# A nanobody against a Dopa 4,5-dioxygenase family protein

The nanobody covered a loop of the target, the helices on either side of it, and the edges of helices further along the chain. This surface, on a protein of the Dopa 4,5-dioxygenase family, mixed greasy side chains with tyrosines and glutamates.

Target: MTKPGFIQHPWTHQRGDSMSAACVIEHIENEAMRGCGLYYEIYHHRVICRLLQLLQTLNGTDRITLTEEANRRGFTLDETSIKESRQCYSNIIREIRESQY

Starting nanobody: QVQLVESGGGLVQPGGSLRLSCVDSRSIVGSRLSNWYRQAPGKERELVAALFRNGQAHYADSVKGRFTISRDNAKNTVYLQMRDLKPEDTAVYYCNLAEGPFAKNGPWGQGTQVTVSS

Predicted starting complex, target first:
């Protein structure tokens, strides 16, 4: 039985190797923080996109564990929340482009 | 180009508190300045805290509940309030300007040293 809040280590591929979902998401958050400027919407959407990519590689139990930790950190991964995140991102990108003209 | 001045570091005992300040001498606060990083000897620079323009804050897990980031736009200053300091918080602390929505972290200044020891 996998420890609560742990998933198979997503980057080492060693048998039995595990990593906390919290630590996994912190790595993703740090990656997304680079280059987002002061725009929460860009940061948030980058985290969402990266989580969706990672979820595609996980087994069903690990998907649930990662999704639960993501929710606790404010990254809700249901269809409605993903669409909303994408819209906020698009709106900010448009605002930035319009301010340049 | 950008002249960031970090201050407020020093030597403190475990459990103590410090407040770091970061001032942009060119008065470009509010649209750009929001992040604190730290670098301990022999380690990579790590994000400590970020403050977004909408007021939301992000913290490294290692400092959540102990550190608070805030901004005073009138003074062109970003603060990092550090409480319950631990020896593992010993590092040089840097603030950083976000230079755009897709900009990478800019050049780093000298920073301010925080040392936590008994």

Numbering is sequential along each chain, not an antibody scheme. All structures and outcomes here came from prediction, and none from experiment. Each step edited the best design so far, which I call the template.

## CDR2 and the target's Met33 to Tyr43

The first step, Q56D, gave a variant predicted to bind far less strongly than the template. The binder's Gln56 had rested against the target's Tyr40, whereas with Asp the complex had no reliable pose. A short, charged side chain is costly to strip of water, which may have made it a poor neighbor for the ring.

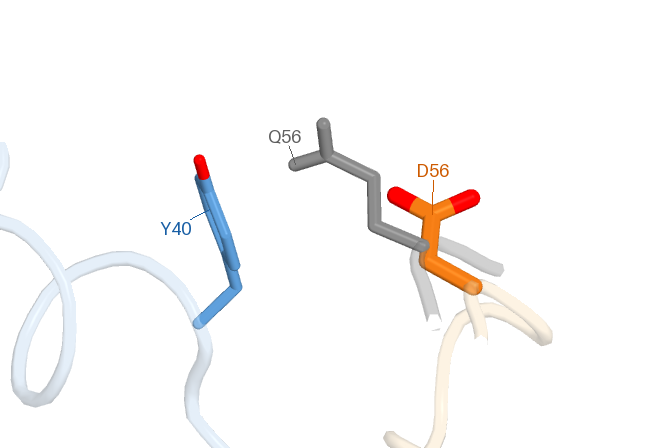
Q56D beside the target's Tyr40, with the old side chain gray, the new one orange and target residues blue. Throughout, dashed lines are the polar contacts of just the one model drawn; the description keeps to bonds found in a majority of the models.

Next, A50Y raised predicted binding by a large margin. The binder's Ala50 had touched only the target's Met33. Tyr kept that contact, reached Cys36 and hydrogen bonded to the backbone of Gly37. Its ring probably filled spare room while placing a hydroxyl against the loop. This variant became the template.

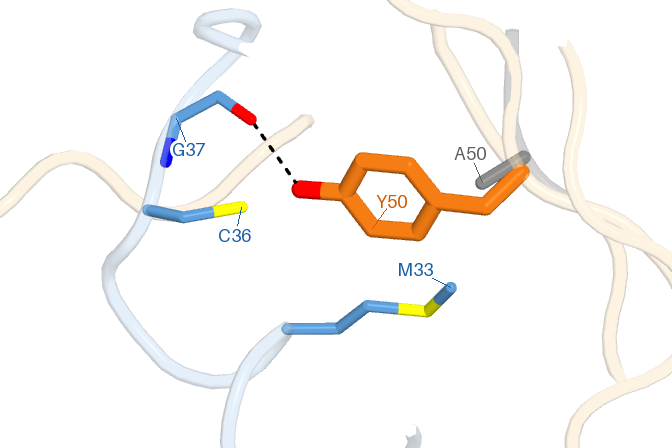
A50Y with the target's Met33, Cys36 and Gly37.

Q56N/H58W against the template came out as a predicted advantage to the variant. Asn56 lay on the target's Tyr40, as Gln had. Trp58 retained the histidine's packing on the target's Glu29 and Met33 and its hydrogen bond to Glu29, and also reached Glu26. The broader ring plausibly covered more helix, but the two edits were not tested apart. Both joined Tyr50 in the template.

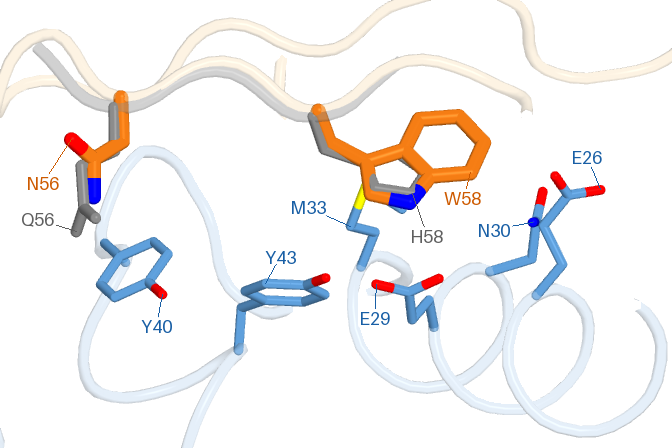
Q56N/H58W with the target's Glu26, Glu29, Met33 and Tyr40.

F52L/N105A came back as a likely far looser binder than the template, with no dependable pose. The binder's Phe52 had sat among the target's Met33, Leu38, Tyr39, Tyr40 and Tyr43, while Asn105 in CDR3 had no consistent contact. I suspected the lost ring, though the pairing left that unproven.

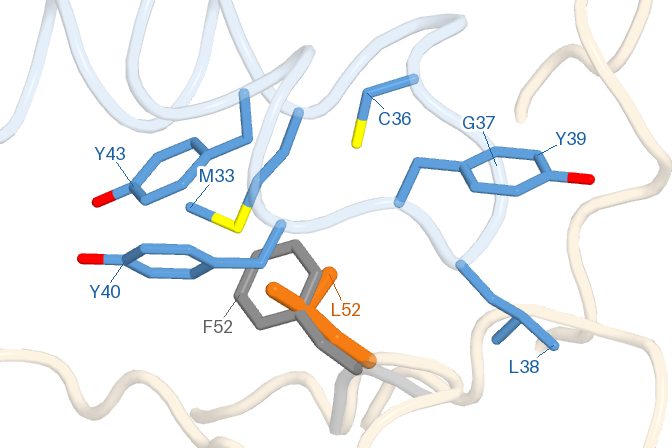
F52L laid onto the earlier pose, near the target's Met33, Leu38, Tyr40 and Tyr43.

What Y50S/F52Y did to predicted binding was reduce it sharply, again leaving the pose uncertain. Ser was probably too short to span the binder Tyr50's distance to the target's Gly37, while Tyr52 added a hydroxyl where Phe had packed against hydrophobic groups. Either could have been responsible.

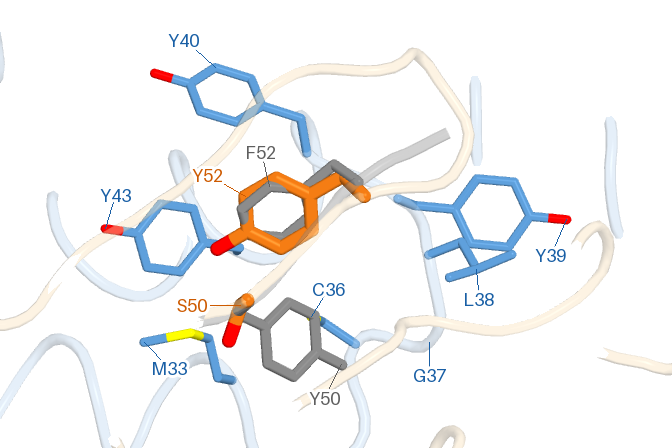
Y50S/F52Y laid onto the earlier pose, near the target's Met33, Gly37 and Tyr43.

The Y50A variant was expected to bind far more weakly than the template and could not be placed with confidence. Restoring the original Ala removed the ring that met the target's Met33 and Cys36, along with the hydroxyl that bonded to Gly37. Asn56 and Trp58 evidently could not compensate.

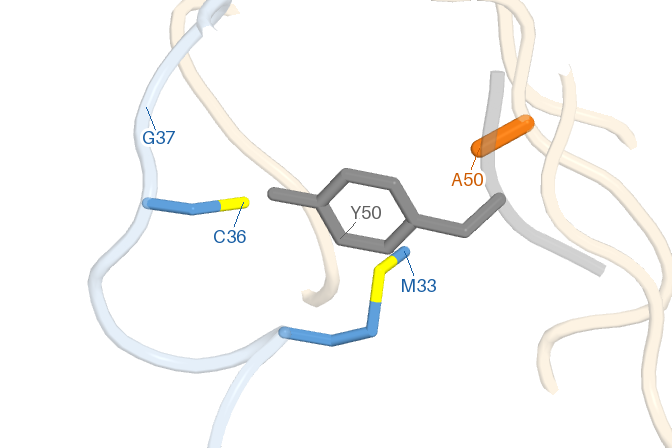
Y50A with the target's Met33, Cys36 and Gly37.

Here F52P/R53K lowered modelled binding steeply, and no trustworthy pose emerged. The binder's Arg53 had made a backbone-to-backbone hydrogen bond with the target's Leu38, packed against Leu38 and Tyr39, and formed a salt bridge with Glu95. Lys preserved the charge, but Pro52 removed a ring and may have bent the neighboring backbone.

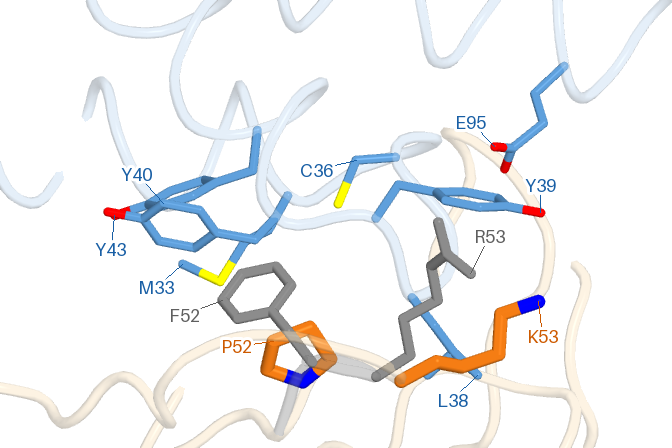
F52P/R53K laid onto the earlier pose, near the target's Leu38, Tyr39 and Glu95.

## The CDR3 tip

G100L/P101L against the template went heavily to the template in the prediction. The binder's Gly100 had grazed the target's Gly35 and Gly37, and Pro101 had brushed Gly35. Leu100 found no stable partner, while Leu101 and Phe102 now lay on the target's Met33. The binder's Trp58 lost Glu26 and met Tyr43 instead. Extra bulk, or the loss of glycine's flexibility, may have rearranged the fit.

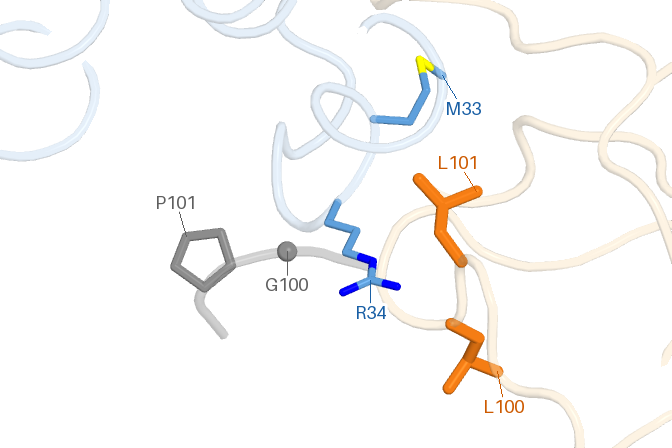
G100L/P101L near the target's Met33 and Arg34, with the old binder laid onto the new pose.

## The CDR2 face, from position 50 to 58

Y50M looked likely to bind far more loosely than the template. Met still touched the target's Met33, but the Cys36 contact and Gly37 hydrogen bond were gone. The pose shifted: the binder's Leu33 picked up Leu38, while its Phe52 lost Leu38, Asn54 lost Tyr40 and Trp58 lost Glu26. Hydrophobic bulk alone apparently could not replace tyrosine.

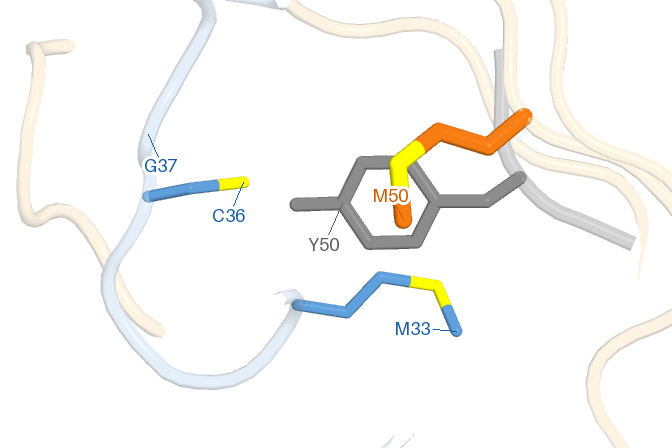
Y50M with the target's Met33, Cys36 and Gly37.

The effect of Y50A/W58K on computed binding was a large drop. The nanobody sat differently, with Ala50 making no lasting contact. Whereas Trp58 had covered the target's Glu26, Glu29 and Met33, Lys58 bonded to the Met33 backbone and touched Gly37, without pairing with either glutamate. Y50A had been damaging alone, so the lysine's share was unclear.

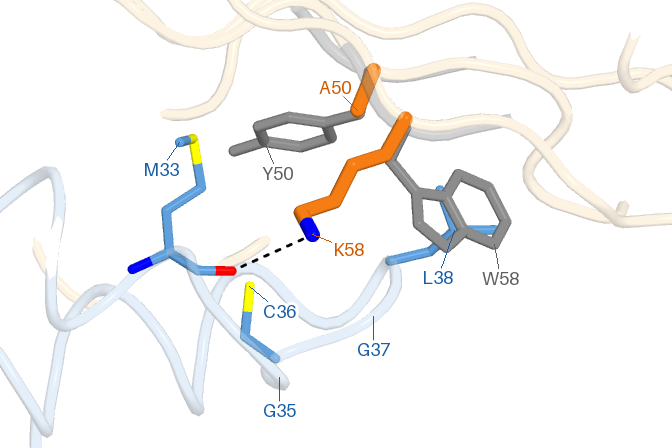
Y50A/W58K near the target's Met33 and Gly37, with the old binder laid onto the new pose.

With R53W, the variant was predicted to bind far less strongly than the template, and its placement was unresolved. Trp could not reproduce the binder Arg53's salt bridge to the target's Glu95. Its rigid ring may also have fitted poorly beside Leu38 and Tyr39.

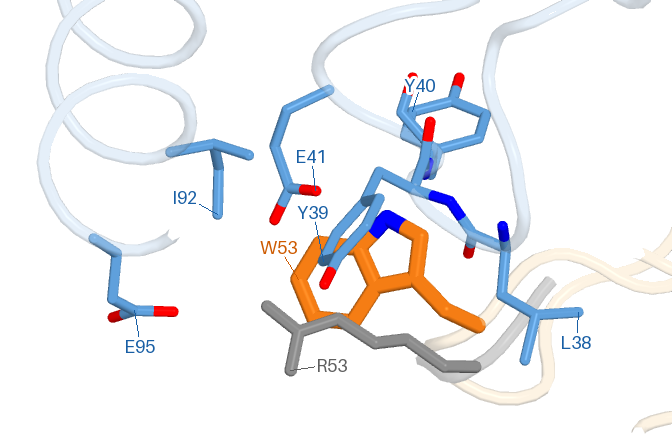
R53W laid onto the earlier pose, near the target's Leu38, Tyr39 and Glu95.

F52M cut predicted binding severely and left no convincing pose. This step changed the binder's Phe52 alone. Met is hydrophobic and of similar size, so the result suggested that the target's Met33, Leu38 and nearby tyrosines preferred a flat, rigid ring.

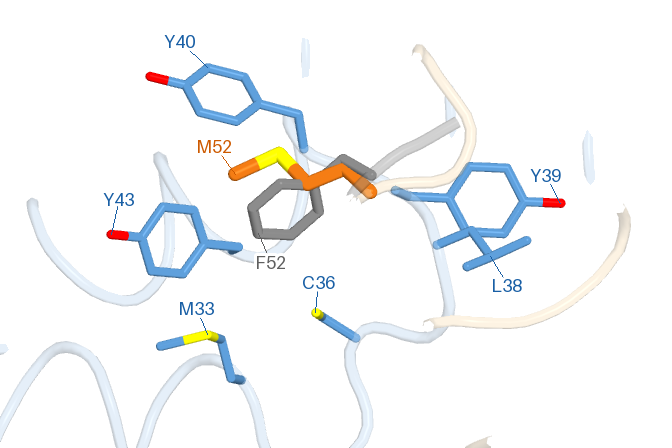
F52M laid onto the earlier pose, near the target's Met33, Leu38, Tyr40 and Tyr43.

Between F52G/N54S and the template, the prediction strongly favored the template, and the variant had no credible pose. Gly removed the binder's Phe52 side chain entirely, and Ser shortened Asn54, which had leaned on the target's Tyr40. The missing ring could have sufficed, so little could be learned about position 54.

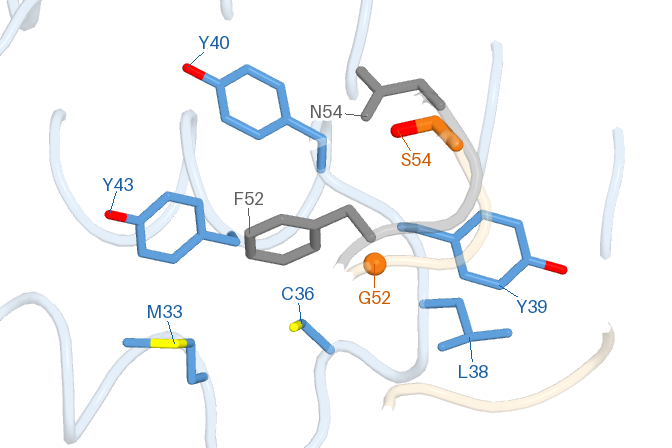
F52G/N54S laid onto the earlier pose, near the target's Met33, Leu38 and Tyr40.

N56I was likely on par with the template, which kept Asn. The binder's Ile56 rested on the target's Tyr40 just as Asn had. Gln had done so too, which suggested that this position accepted varied uncharged side chains.

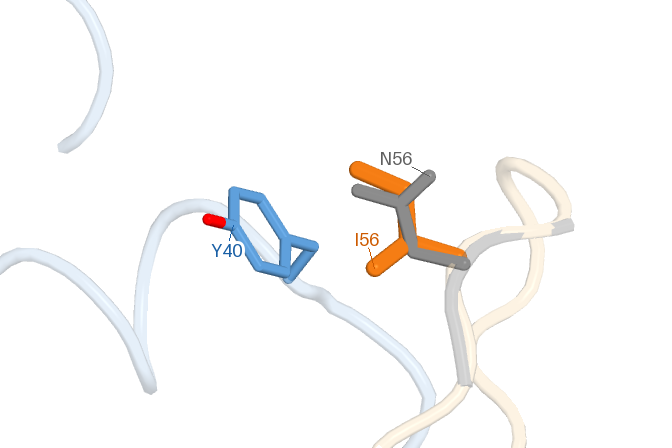
N56I beside the target's Tyr40.

## Around the target's Arg34 to Gly37

What P101I did to predicted binding was essentially nothing, and Pro stayed. Both residues only skimmed the target's Gly35, so the branched side chain apparently found nothing useful to bury itself against.

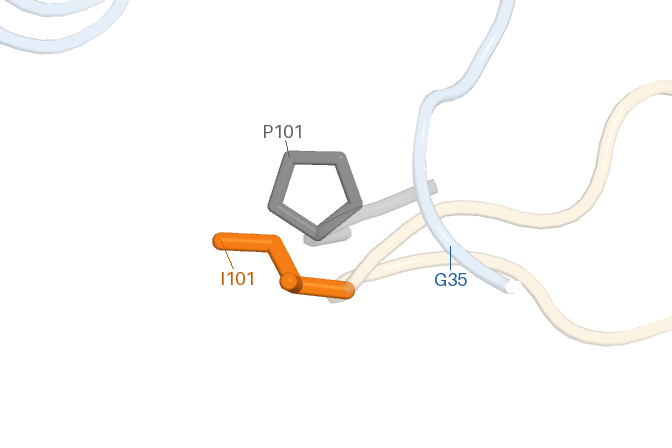
P101I near the target's Gly35.

The E99D variant was modelled to bind about as strongly as the template, which retained Glu. The binder's Glu99 had formed backbone-to-backbone hydrogen bonds with the target's Gly35, Cys36 and Gly37, and Asp kept those to Gly35 and Cys36. Main-chain bonding probably explained why side-chain length mattered little.

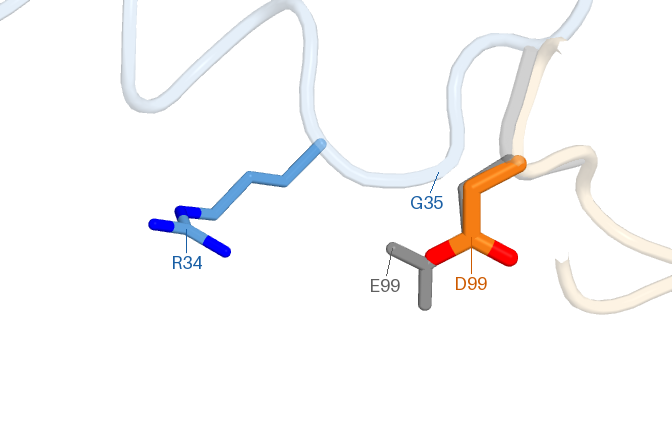
E99D near the target's Arg34 and Gly35.

P101Y held predicted binding steady and was not carried forward. Where the binder's Pro101 had hardly met the target's Gly35, Tyr made a backbone-to-backbone hydrogen bond with it and reached Ile93. The contacts did not explain why these additions brought no gain.

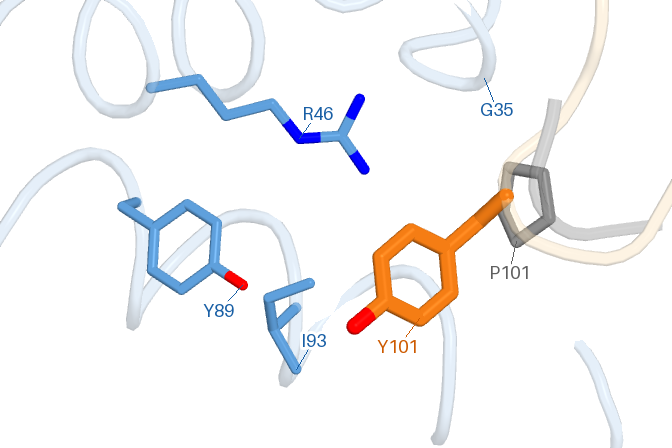
P101Y with the target's Gly35, Tyr89 and Ile93.

Y50V/G100N against the template gave the template a large predicted advantage. Val50 kept the target's Met33 but lost Cys36 and the Gly37 hydrogen bond, while Asn100 grazed Arg34 in place of Gly35 and Gly37. The binder's Phe52 lost Leu38 and Tyr39, and its Leu47 lost Met33, although its Phe102 gained Asn30 and Met33 and its Leu33 gained Gly37. This resembled other replacements of Tyr50, but Asn100 may have contributed.

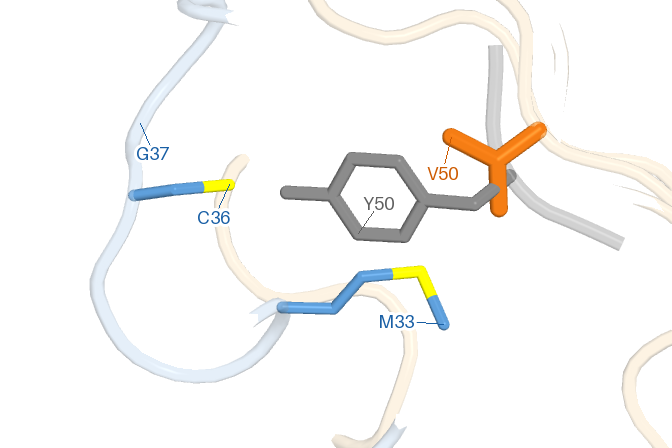
Y50V with the target's Met33, Cys36 and Gly37.

## The whole interface

The best design was A50Y/Q56N/H58W, which had a confidently modelled interface and was predicted to bind far better than the starting nanobody.

Final nanobody: QVQLVESGGGLVQPGGSLRLSCVDSRSIVGSRLSNWYRQAPGKERELVAYLFRNGNAWYADSVKGRFTISRDNAKNTVYLQMRDLKPEDTAVYYCNLAEGPFAKNGPWGQGTQVTVSS

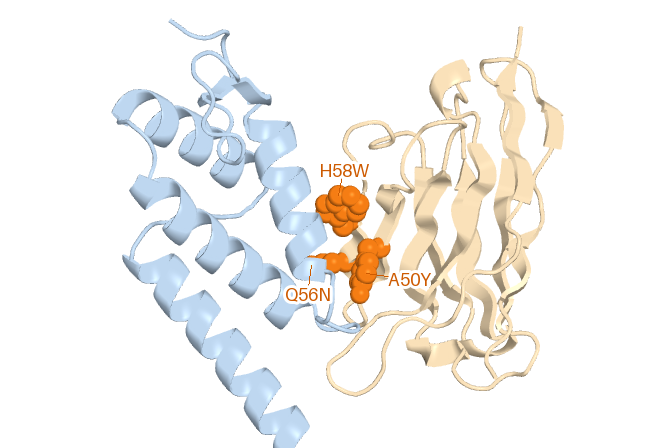
The final complex, with the target pale blue, the binder pale orange and the side chains changed from the start as orange spheres.

The predictions favored aromatic CDR2 side chains around the target's Met33. Binder position 50 wanted Tyr, with a ring for Met33 and Cys36 and a hydroxyl for the Gly37 backbone. Position 52 wanted Phe among Met33, Leu38 and the target's tyrosines. Arg suited position 53, opposite Glu95, and Trp suited position 58, over Glu26 and Glu29, though its benefit was seen only alongside Q56N.

There was more freedom at binder position 56, where Asn and Ile were comparable, at 99, which bonded through its backbone and took Glu or Asp, and at 101, which took Pro, Ile or Tyr. The predictions argued against small or aliphatic residues at 50, losing the ring at 52, Trp at 53 and Asp at 56. Replacing Gly100 also looked risky, although it was never changed alone.